# Reading a minibinder interface, substitution by substitution

The target is an SCP2 domain-containing protein from Pseudonocardiaceae, possibly a single domain of it: MEFMSQEHVEAMNELLTGSEEVSVAARKLPREYVLGYELTDGPADGATVHWQLRFGTGGTTFALTAVPDADVLLRGDWRVALTAMARNRRSEEQVDDGLVADGDMESLMAAVGEQFAVARKVATLETTFPV

The starting binder has 78 residues: NLFEKLKFDKGQSKEFAMIFFFNGGPPPEILPRVKKKIEEVSKKPKTKENKKRLKRLKKRYKFLRIYFKIFGPAALEN

A model of the two together, with the target as the first chain:
Amino acid sequence: MEFMSQEHVEAMNELLTGSEEVSVAARKLPREYVLGYELTDGPADGATVHWQLRFGTGGTTFALTAVPDADVLLRGDWRVALTAMARNRRSEEQVDDGLVADGDMESLMAAVGEQFAVARKVATLETTFPV
Amino acid sequence: NLFEKLKFDKGQSKEFAMIFFFNGGPPPEILPRVKKKIEEVSKKPKTKENKKRLKRLKKRYKFLRIYFKIFGPAALEN
């Protein structure tokens, strides 16, 4: 399946919804937190790509829709960001991904880092990466 | 909680959030490669540029150690 396609998001959400570990971690949150991504110049004729990751008190979910009121919104160029992140994970020294965080990214990570890590362990799937 | 104690800065927080989207994450061999690079840069003249570079490498090494502690090498072979 293609990375962050509708199929990929649905498969991840099925795994997250079925996970007791995700539910247990989610119940520790004092409220819902939302991380949004706004990636311009996307692969469908330059259309803006939207991702959201919702850390709810009942569980963690992905969606491919805009979230204007996210606690943090990561904004940048789709190709620049994905190319940099693909390169940087394999490199000793990193290049700028061009992502600008609107909101307090440090506070978000402190608040939901555990839920993020649990979601990652549960919902990691093999994908075809588009860059 | 662990992430409150880790005190990731803005860049580390962004990287952790974006690693989630890469299936498999950083390969385990990156950790010794970063350590080797730290040793190499440590032997260079202590210019302002080399000091900044060394600081970034040490910070990346610390981040990767935490990453592999959380996820383990076996979880990254997918």
């Amino acid at each position: 399946m293609e990375f962050m396609s509708q199929e990929h998001v649905e498969a991840m959400n099925e795994l997250l919804t079925g996970s007791e570990e995700v539910s247990v971690a989610a119940r520790k949150l004092p409220r819902e937190y939302v991380l949004g991504y706004e990636l311009t110049d996307g692969p469908a004729d330059g259309a803006t790509v939207h991702w959201q990751l919702r850390f709810g008190t009942g569980g963690t979910t992905f969606a491919l829709t805009a979230v204007p009121d996210a606690d943090v919104l990561l904004r940048g160029d789709w190709r620049v960001a994905l190319t940099a992140m693909a390169r940087n994970r394999r490199s000793e020294e990193q290049v700028d991904d061009g992502l600008v965080a609107d909101g307090d990214m440090e506070s978000l990570m402190a608040a939901v880092g555990e839920q993020f890590a649990v979601a990652r362990k549960v919902a990691t799937l093999e994908t075809t990466f588009p860059v | 909680n662990l992430f409150e104690k880790l005190k990731f800065d803005k860049g580390q927080s962004k990287e952790f959030a974006m690693i989630f989207f890469f299936n498999g994450g950083p390969p385990p061999e990156i950790l010794p490669r970063v350590k080797k690079k730290i040793e190499e840069v440590s032997k260079k003249p202590k210019t302002k540029e080399n000091k900044k570079r060394l600081k970034r490498l040490k910070k990346r090494y610390k981040f990767l150690r935490i990453y592999f502690k959380i996820f383990g090498p076996a979880a990254l072979e997918n």

The site combines a hydrophobic surface, including target Tyr37, Trp51, Phe62, Met85 and Phe116, with a polar stretch from Asn88 to Asp97. All structures and binding changes here are computed, and none has been checked by experiment.

Each candidate is compared with the parent, the best design so far. Residues numbered above 78 belong to the target; lower numbers are the binder's unless marked "target".

## 1. Ala17Asp + Met18Ile + Phe22Asn + Tyr67Phe

Ala17's backbone hydrogen-bonds to target Tyr37, Met18 packs beside it, and Phe22 and Tyr67 approach Arg120. What does changing all four do?

Result: The candidate scores below the parent. The binder shifts, and Asp17 lands near Asp97, suggesting charge repulsion.

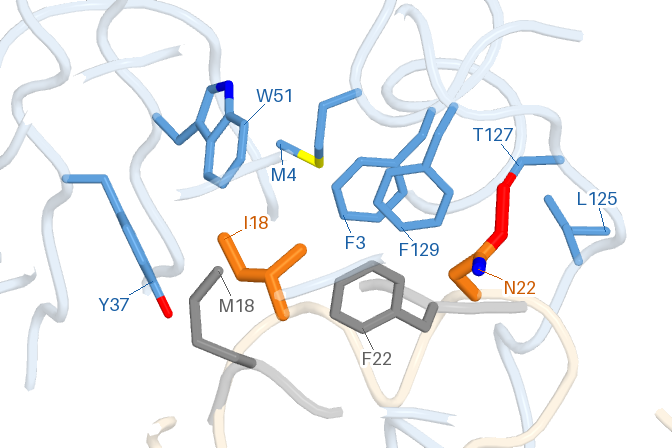
Phe22Asn and Met18Ile near target Tyr37, Trp51 and Phe129, with old side chains gray, new ones orange and target residues blue. Here and below, any dashes link polar atoms that lie close in one sampled model; the text goes by what most predictions agree on, which may be fewer bonds.

## 2. Ser13Phe + Glu15Asn + Phe20Ala + Phe22Tyr

Ser13 touches Met105 and Met109, Glu15 hydrogen-bonds to Gln94, and Phe20 lies against Phe116. Can rings be added in one place and removed in another?

Result: Binding is predicted to weaken. Asn15 loses the hydrogen bond, and Ala20 probably buries too little surface.

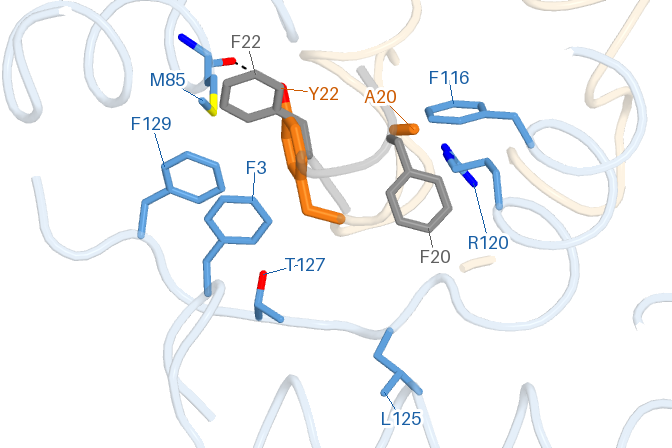
Phe22Tyr and Phe20Ala near target Met85, Phe116 and Arg120.

## 3. Ser13Lys + Lys14Phe + Ile70Tyr + Phe71Asp

Lys14 pairs with Asp97, while Ile70 and Phe71 meet Lys121. What happens when charges and rings are redistributed?

Result: A weaker binder is expected. The pose moves, and the loss of Lys14's salt bridge and Phe71's packing may both contribute.

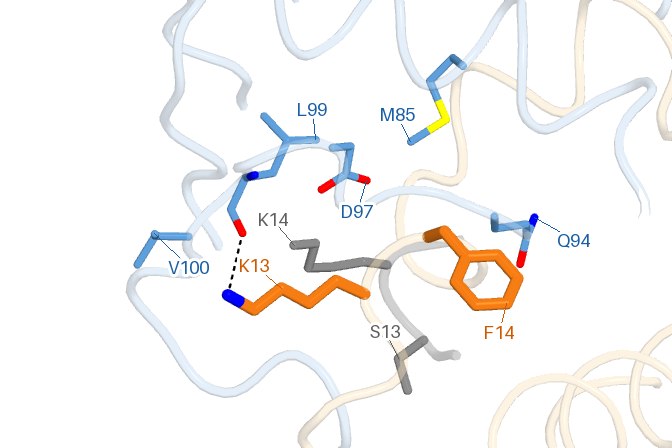
Lys14Phe and Ser13Lys near target Asp97 and Leu99, with the old binder overlaid on the new pose.

## 4. Phe3Tyr + Ala17Gln + Val34Leu + Arg60Lys

Phe3 rests on Met109 and Gly113, Val34 touches Glu92, and Arg60 hydrogen-bonds to the target's backbone. How do these fare alongside a longer residue 17?

Result: The candidate is far less likely to bind, by the model. Lys60 keeps those bonds, but Tyr3 leaves Met109 and the binder shifts, perhaps to accommodate Gln17.

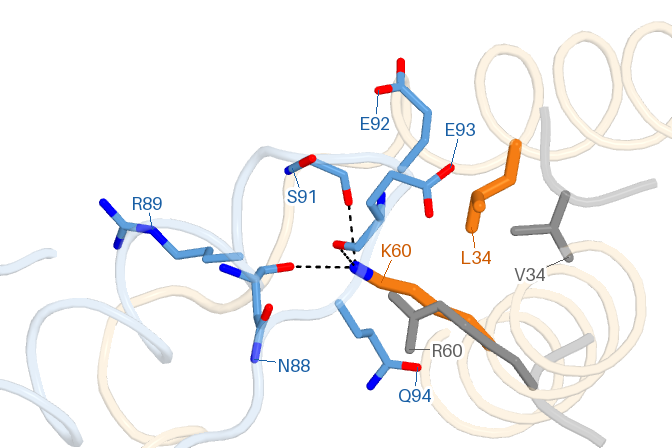
Arg60Lys and Val34Leu beside target Asn88, Ser91 and Glu92.

## 5. Ser13Leu + Ile19Asp + Pro26Ile + Pro27Asp

Ser13 faces two methionines, Ile19 grazes Arg120, and the prolines rest on Arg89 and Arg90. What do two acids and two branched side chains bring?

Result: Binding is predicted to strengthen, and this becomes the parent. Asp19 forms a salt bridge with Arg120, and Asp27 with Arg90. Leu13 packs on Met105, Glu106 and Met109. Complementary charge and hydrophobic cover plausibly help, though no substitution is isolated.

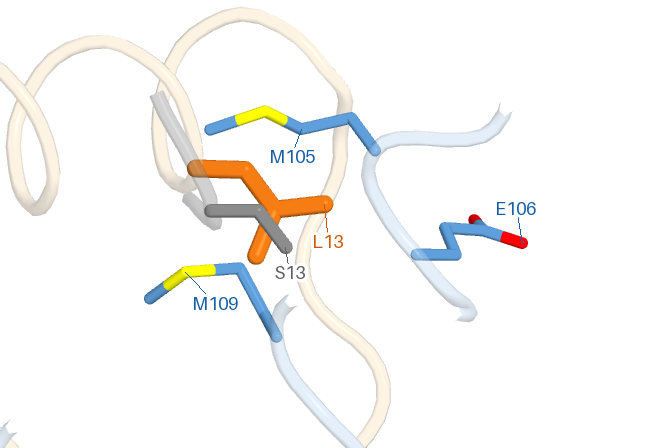
Ser13Leu against target Met105, Glu106 and Met109.

## 6. Leu13Ser + Phe20Tyr + Ile26Phe + Lys62Arg

Leu13 covers the methionines, and Phe20 now nestles among target Leu53, Phe62 and Phe116. Ile26 barely reaches the target and Lys62 makes no steady contact. Do added hydroxyls matter?

Result: The candidate scores far below the parent. Tyr20 loses the pocket contacts, possibly because its hydroxyl is costly to bury.

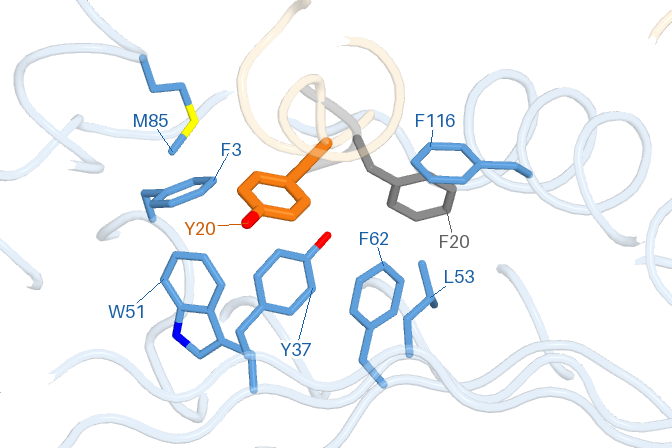
Phe20Tyr near target Leu53, Phe62 and Phe116.

## 7. Glu15Asn + Phe22Leu + Asp27Glu + Arg56Met

Glu15 bonds to Gln94, Phe22 spans Met85 to Phe129, Asp27 pairs with Arg90, and Arg56 with Glu93. How interchangeable are they?

Result: The substitutions are predicted to weaken binding. Glu27 pairs with both Arg89 and Arg90, but Leu22 retains only Met85 and Met56 loses the salt bridge, which may outweigh that gain.

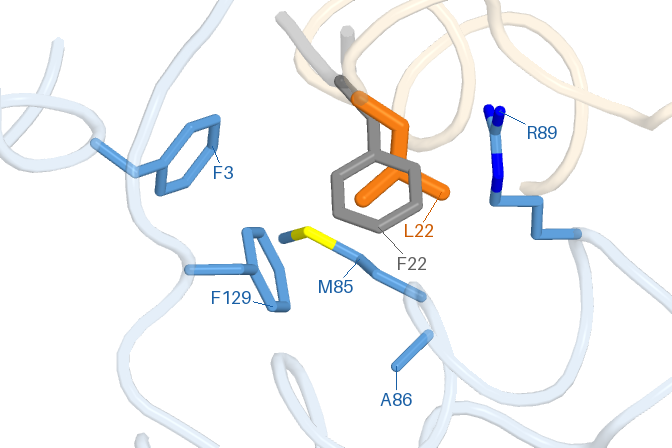
Phe22Leu near target Met85, Arg89 and Phe129.

## 8. Gln12Arg + Met18Arg + Phe20Gln + Phe22Trp

Gln12 skims Gln94, while the other three sit on largely hydrophobic surface. What follows from a more polar helix and a bigger ring?

Result: This is expected to be a much weaker binder. Arg18 pairs with Asp97, Gln20 loses contact, and Trp22 takes over Phe20's pocket. Rearranging the hydrophobic core is the likely cost.

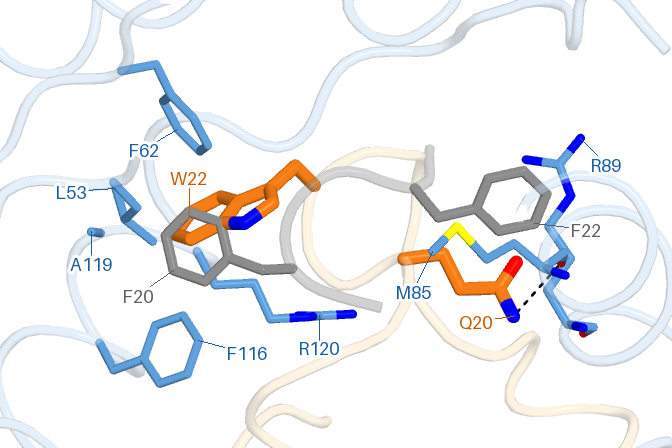
Phe22Trp and Phe20Gln near target Leu53, Phe62 and Arg120.

## 9. Phe3His + Glu4Arg + Glu15Leu + Asn23Arg

Phe3 covers Met109, Gly113 and Phe116, Glu4 touches Ala110, Glu15 bonds to Gln94, and Asn23's backbone to Arg89. How does extra positive charge fare?

Result: By the model, binding becomes less likely. His3 keeps only Gly113, and Arg23 sits near Arg89, where it may be repelled.

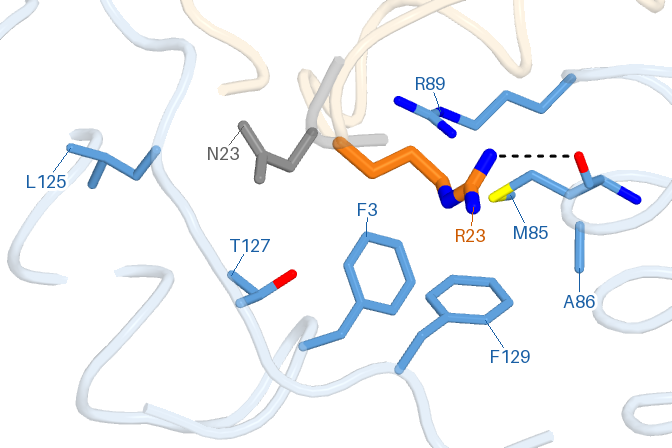
Asn23Arg near target Met85, Arg89 and Phe129.

## 10. Phe3Met + Asp19Asn + Arg56Glu + Ile70Leu

Asp19 and Arg56 hold salt bridges, Phe3 reaches Phe116, and Ile70's backbone bonds to Lys121. What happens when one charge is neutralized and another reversed?

Result: Predicted binding weakens greatly. Both bridges vanish and Glu56 faces Glu93, a probable repulsion. Met3 also misses Phe116.

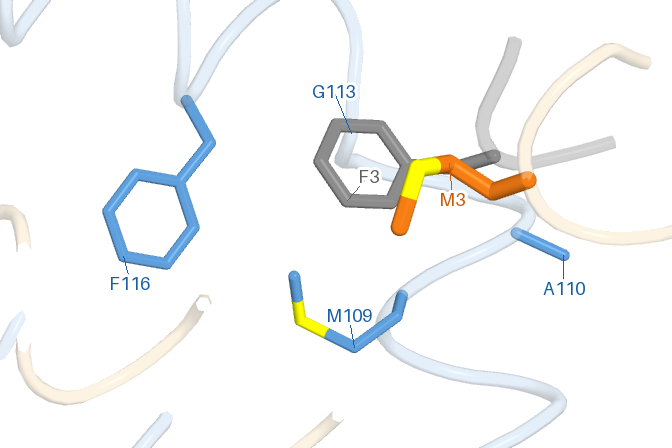
Phe3Met beside target Met109, Gly113 and Phe116.

## 11. Glu15Thr + Met18Ile + Phe20Trp + Arg33Asn

Glu15 meets Gln94, Met18 reaches target Tyr37 and Trp51, and Arg33 touches Glu92. Does Phe20's pocket suit a larger ring?

Result: The candidate scores below the parent. Trp20 stays in the pocket and adds target Phe55, so the cost may lie elsewhere, such as Thr15's lost hydrogen bond.

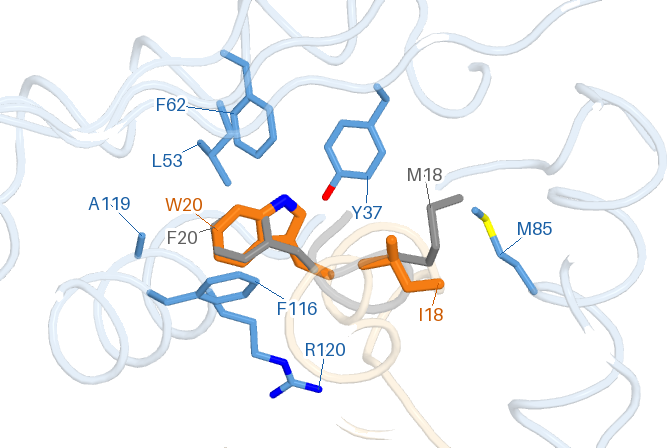
Phe20Trp and Met18Ile near target Tyr37, Phe62 and Phe116.

## 12. Phe21His + Lys37Asn + Leu57His + Ile70Val

Phe21 sits among target Phe3, Met4, Tyr37, Trp51 and Phe62. Lys37 and Leu57 lie by Glu92, and Ile70 by Lys121. How does a polar ring do in an aromatic cluster?

Result: A far weaker binder is expected. His21 hydrogen-bonds to target Tyr37 but loses target Phe62, and burying it is probably costly. Val70 loses the bond to Lys121.

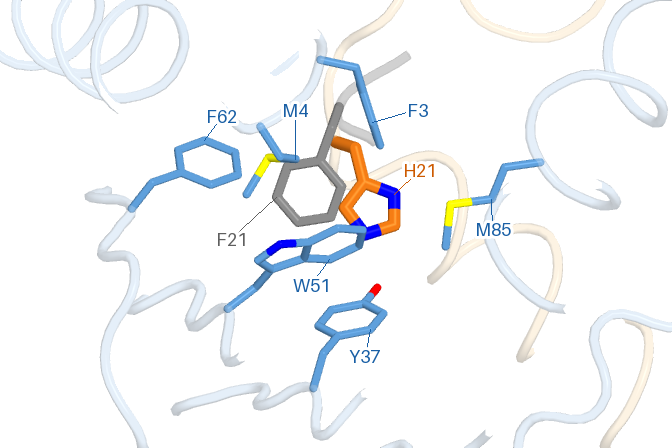
Phe21His among target Tyr37, Trp51 and Phe62.

## 13. Glu15Asp + Ala17Val + Phe21Met + Phe22Tyr

Glu15 bonds to Gln94, Ala17 and Phe21 adjoin target Tyr37, and Phe22 covers Met85. Are similar side chains equivalent here?

Result: The candidate scores far below the parent. Asp15 comes close to Asp97, and Val17 loses the backbone bond, both plausible penalties. Met21 keeps the same neighbors, so contacts leave its role unclear.

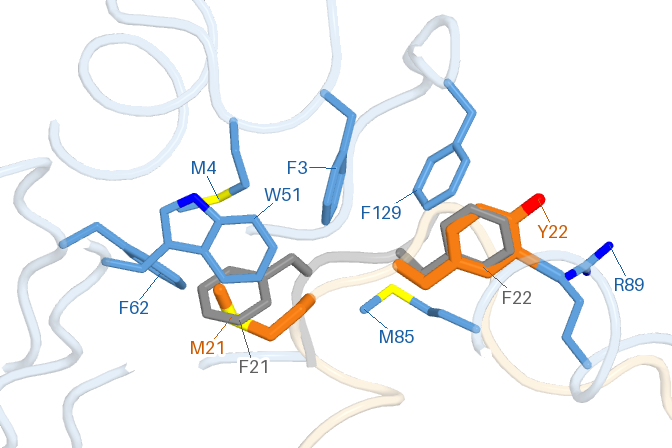
Phe22Tyr and Phe21Met near target Trp51, Met85 and Phe129.

## 14. Phe3Met + Glu15Asp + Arg53Ile + Arg56Lys

Both arginines pair with Glu93, while Phe3 reaches Phe116 and Glu15 reaches Gln94. Can one lysine do the work of two arginines?

Result: Binding is much less likely, by the model. Both salt bridges disappear and Asp15 again approaches Asp97, so electrostatics is a likely cause.

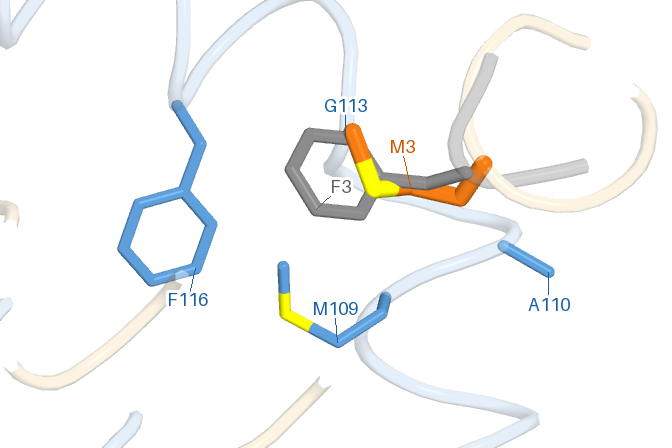
Phe3Met near target Met109, Ala110 and Gly113.

## 15. Leu6Gly + Asn23Lys + Ile30Val + Lys69Glu

Leu6 and Lys69 have no steady partner, Asn23 touches Leu125 and Glu126, and Ile30 rests on Arg90. What can changes at the edges do?

Result: The candidate is expected to be a stronger binder and becomes the parent. Gly6's backbone bonds to Glu106, and Lys5 now bonds to Ser107, perhaps because glycine lets the loop settle. Lys23 lies along Thr124, Leu125 and Glu126.

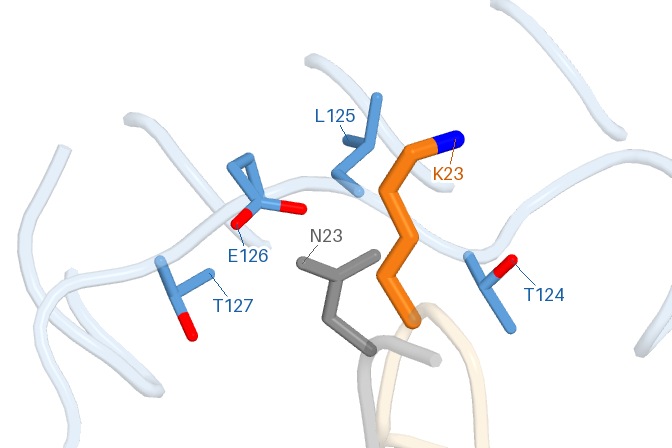
Asn23Lys beside target Thr124, Leu125 and Glu126.

## 16. Asn1Ser + Phe16Met + Met18Asp + Phe20Leu

Asn1 bonds to Ala110, Phe16 and Phe20 touch Phe116, and Met18 spans target Tyr37 to Leu99. What does trimming them do?

Result: The candidate scores about level with the parent, which stays. Leu20 still occupies the pocket. Asp18 retains only Met85, but a new salt bridge between Asp19 and Arg89 may compensate.

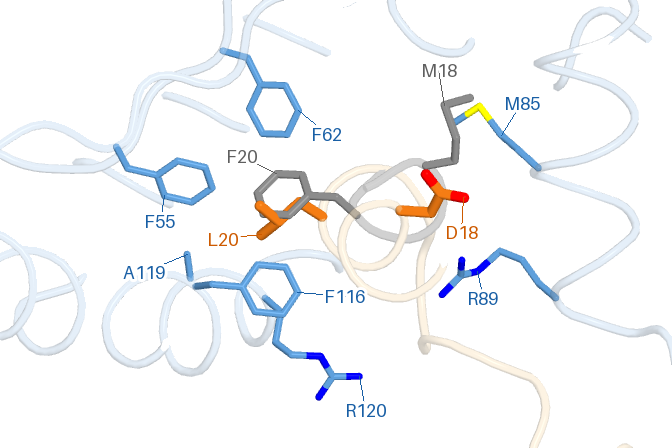
Phe20Leu and Met18Asp near target Met85, Phe116 and Arg120.

## 17. Lys5Trp + Gly11His + Leu13Arg + Val30His

Lys5 bonds to Ser107 and Gly11's backbone to Gln94, while Leu13 covers the methionines and Val30 touches Arg90. Is there room for more bulk?

Result: The candidate scores far below the parent. The model cannot place it reliably, so contacts offer no explanation.

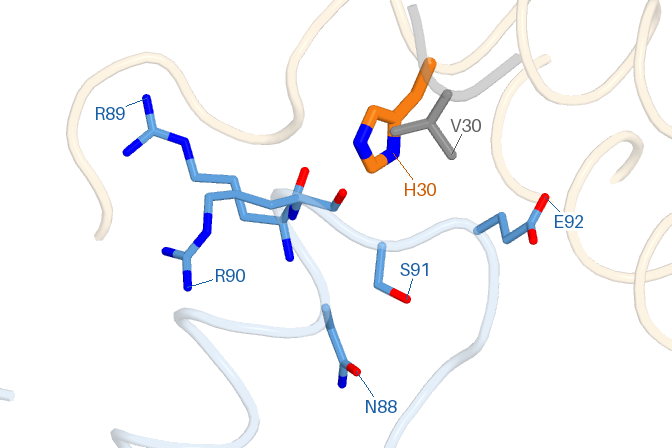
Val30His near target Arg89, Arg90 and Glu92.

## What the predictions favor

Candidate 15 is the best design and scores far above the start, with a confidently modelled interface. It carries Ser13Leu + Ile19Asp + Pro26Ile + Pro27Asp and Leu6Gly + Asn23Lys + Ile30Val + Lys69Glu.

Its sequence is: NLFEKGKFDKGQLKEFAMDFFFKGGIDPEVLPRVKKKIEEVSKKPKTKENKKRLKRLKKRYKFLRIYFEIFGPAALEN

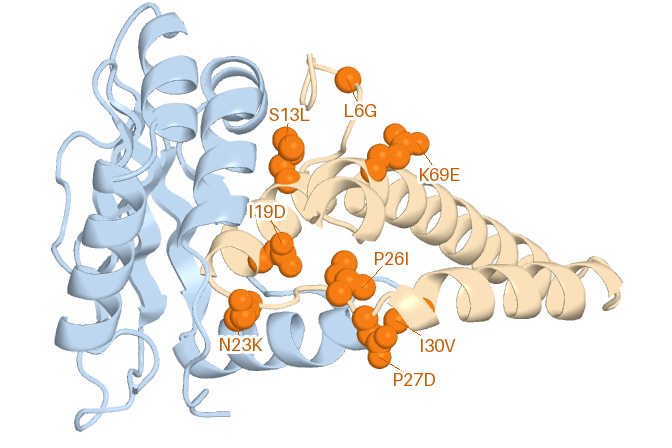
The final complex, with the target pale blue, the binder pale orange and side chains that differ from the start as orange spheres.

Substitutions always come in groups, so these preferences are inferences. The predictions favor a hydrophobic center: phenylalanine at binder positions 21 and 22, phenylalanine or perhaps leucine at 20, and a small alanine at 17. Phe3 and Leu13 cover the target helix around Met109. Met18 packs widely but appears replaceable.

Around that center, they favor matched charges: Lys14 for Asp97, Asp19 for Arg120, and arginines at 33, 53 and 56 for Glu92 and Glu93. Glu15 bonds to Gln94, and Gly6 and Asp27 supply backbone hydrogen bonds.

They disfavor polar groups at 20 and 21, larger residues at 17, aspartate at 15 or 17 beside Asp97, and giving up the salt bridges to Glu93.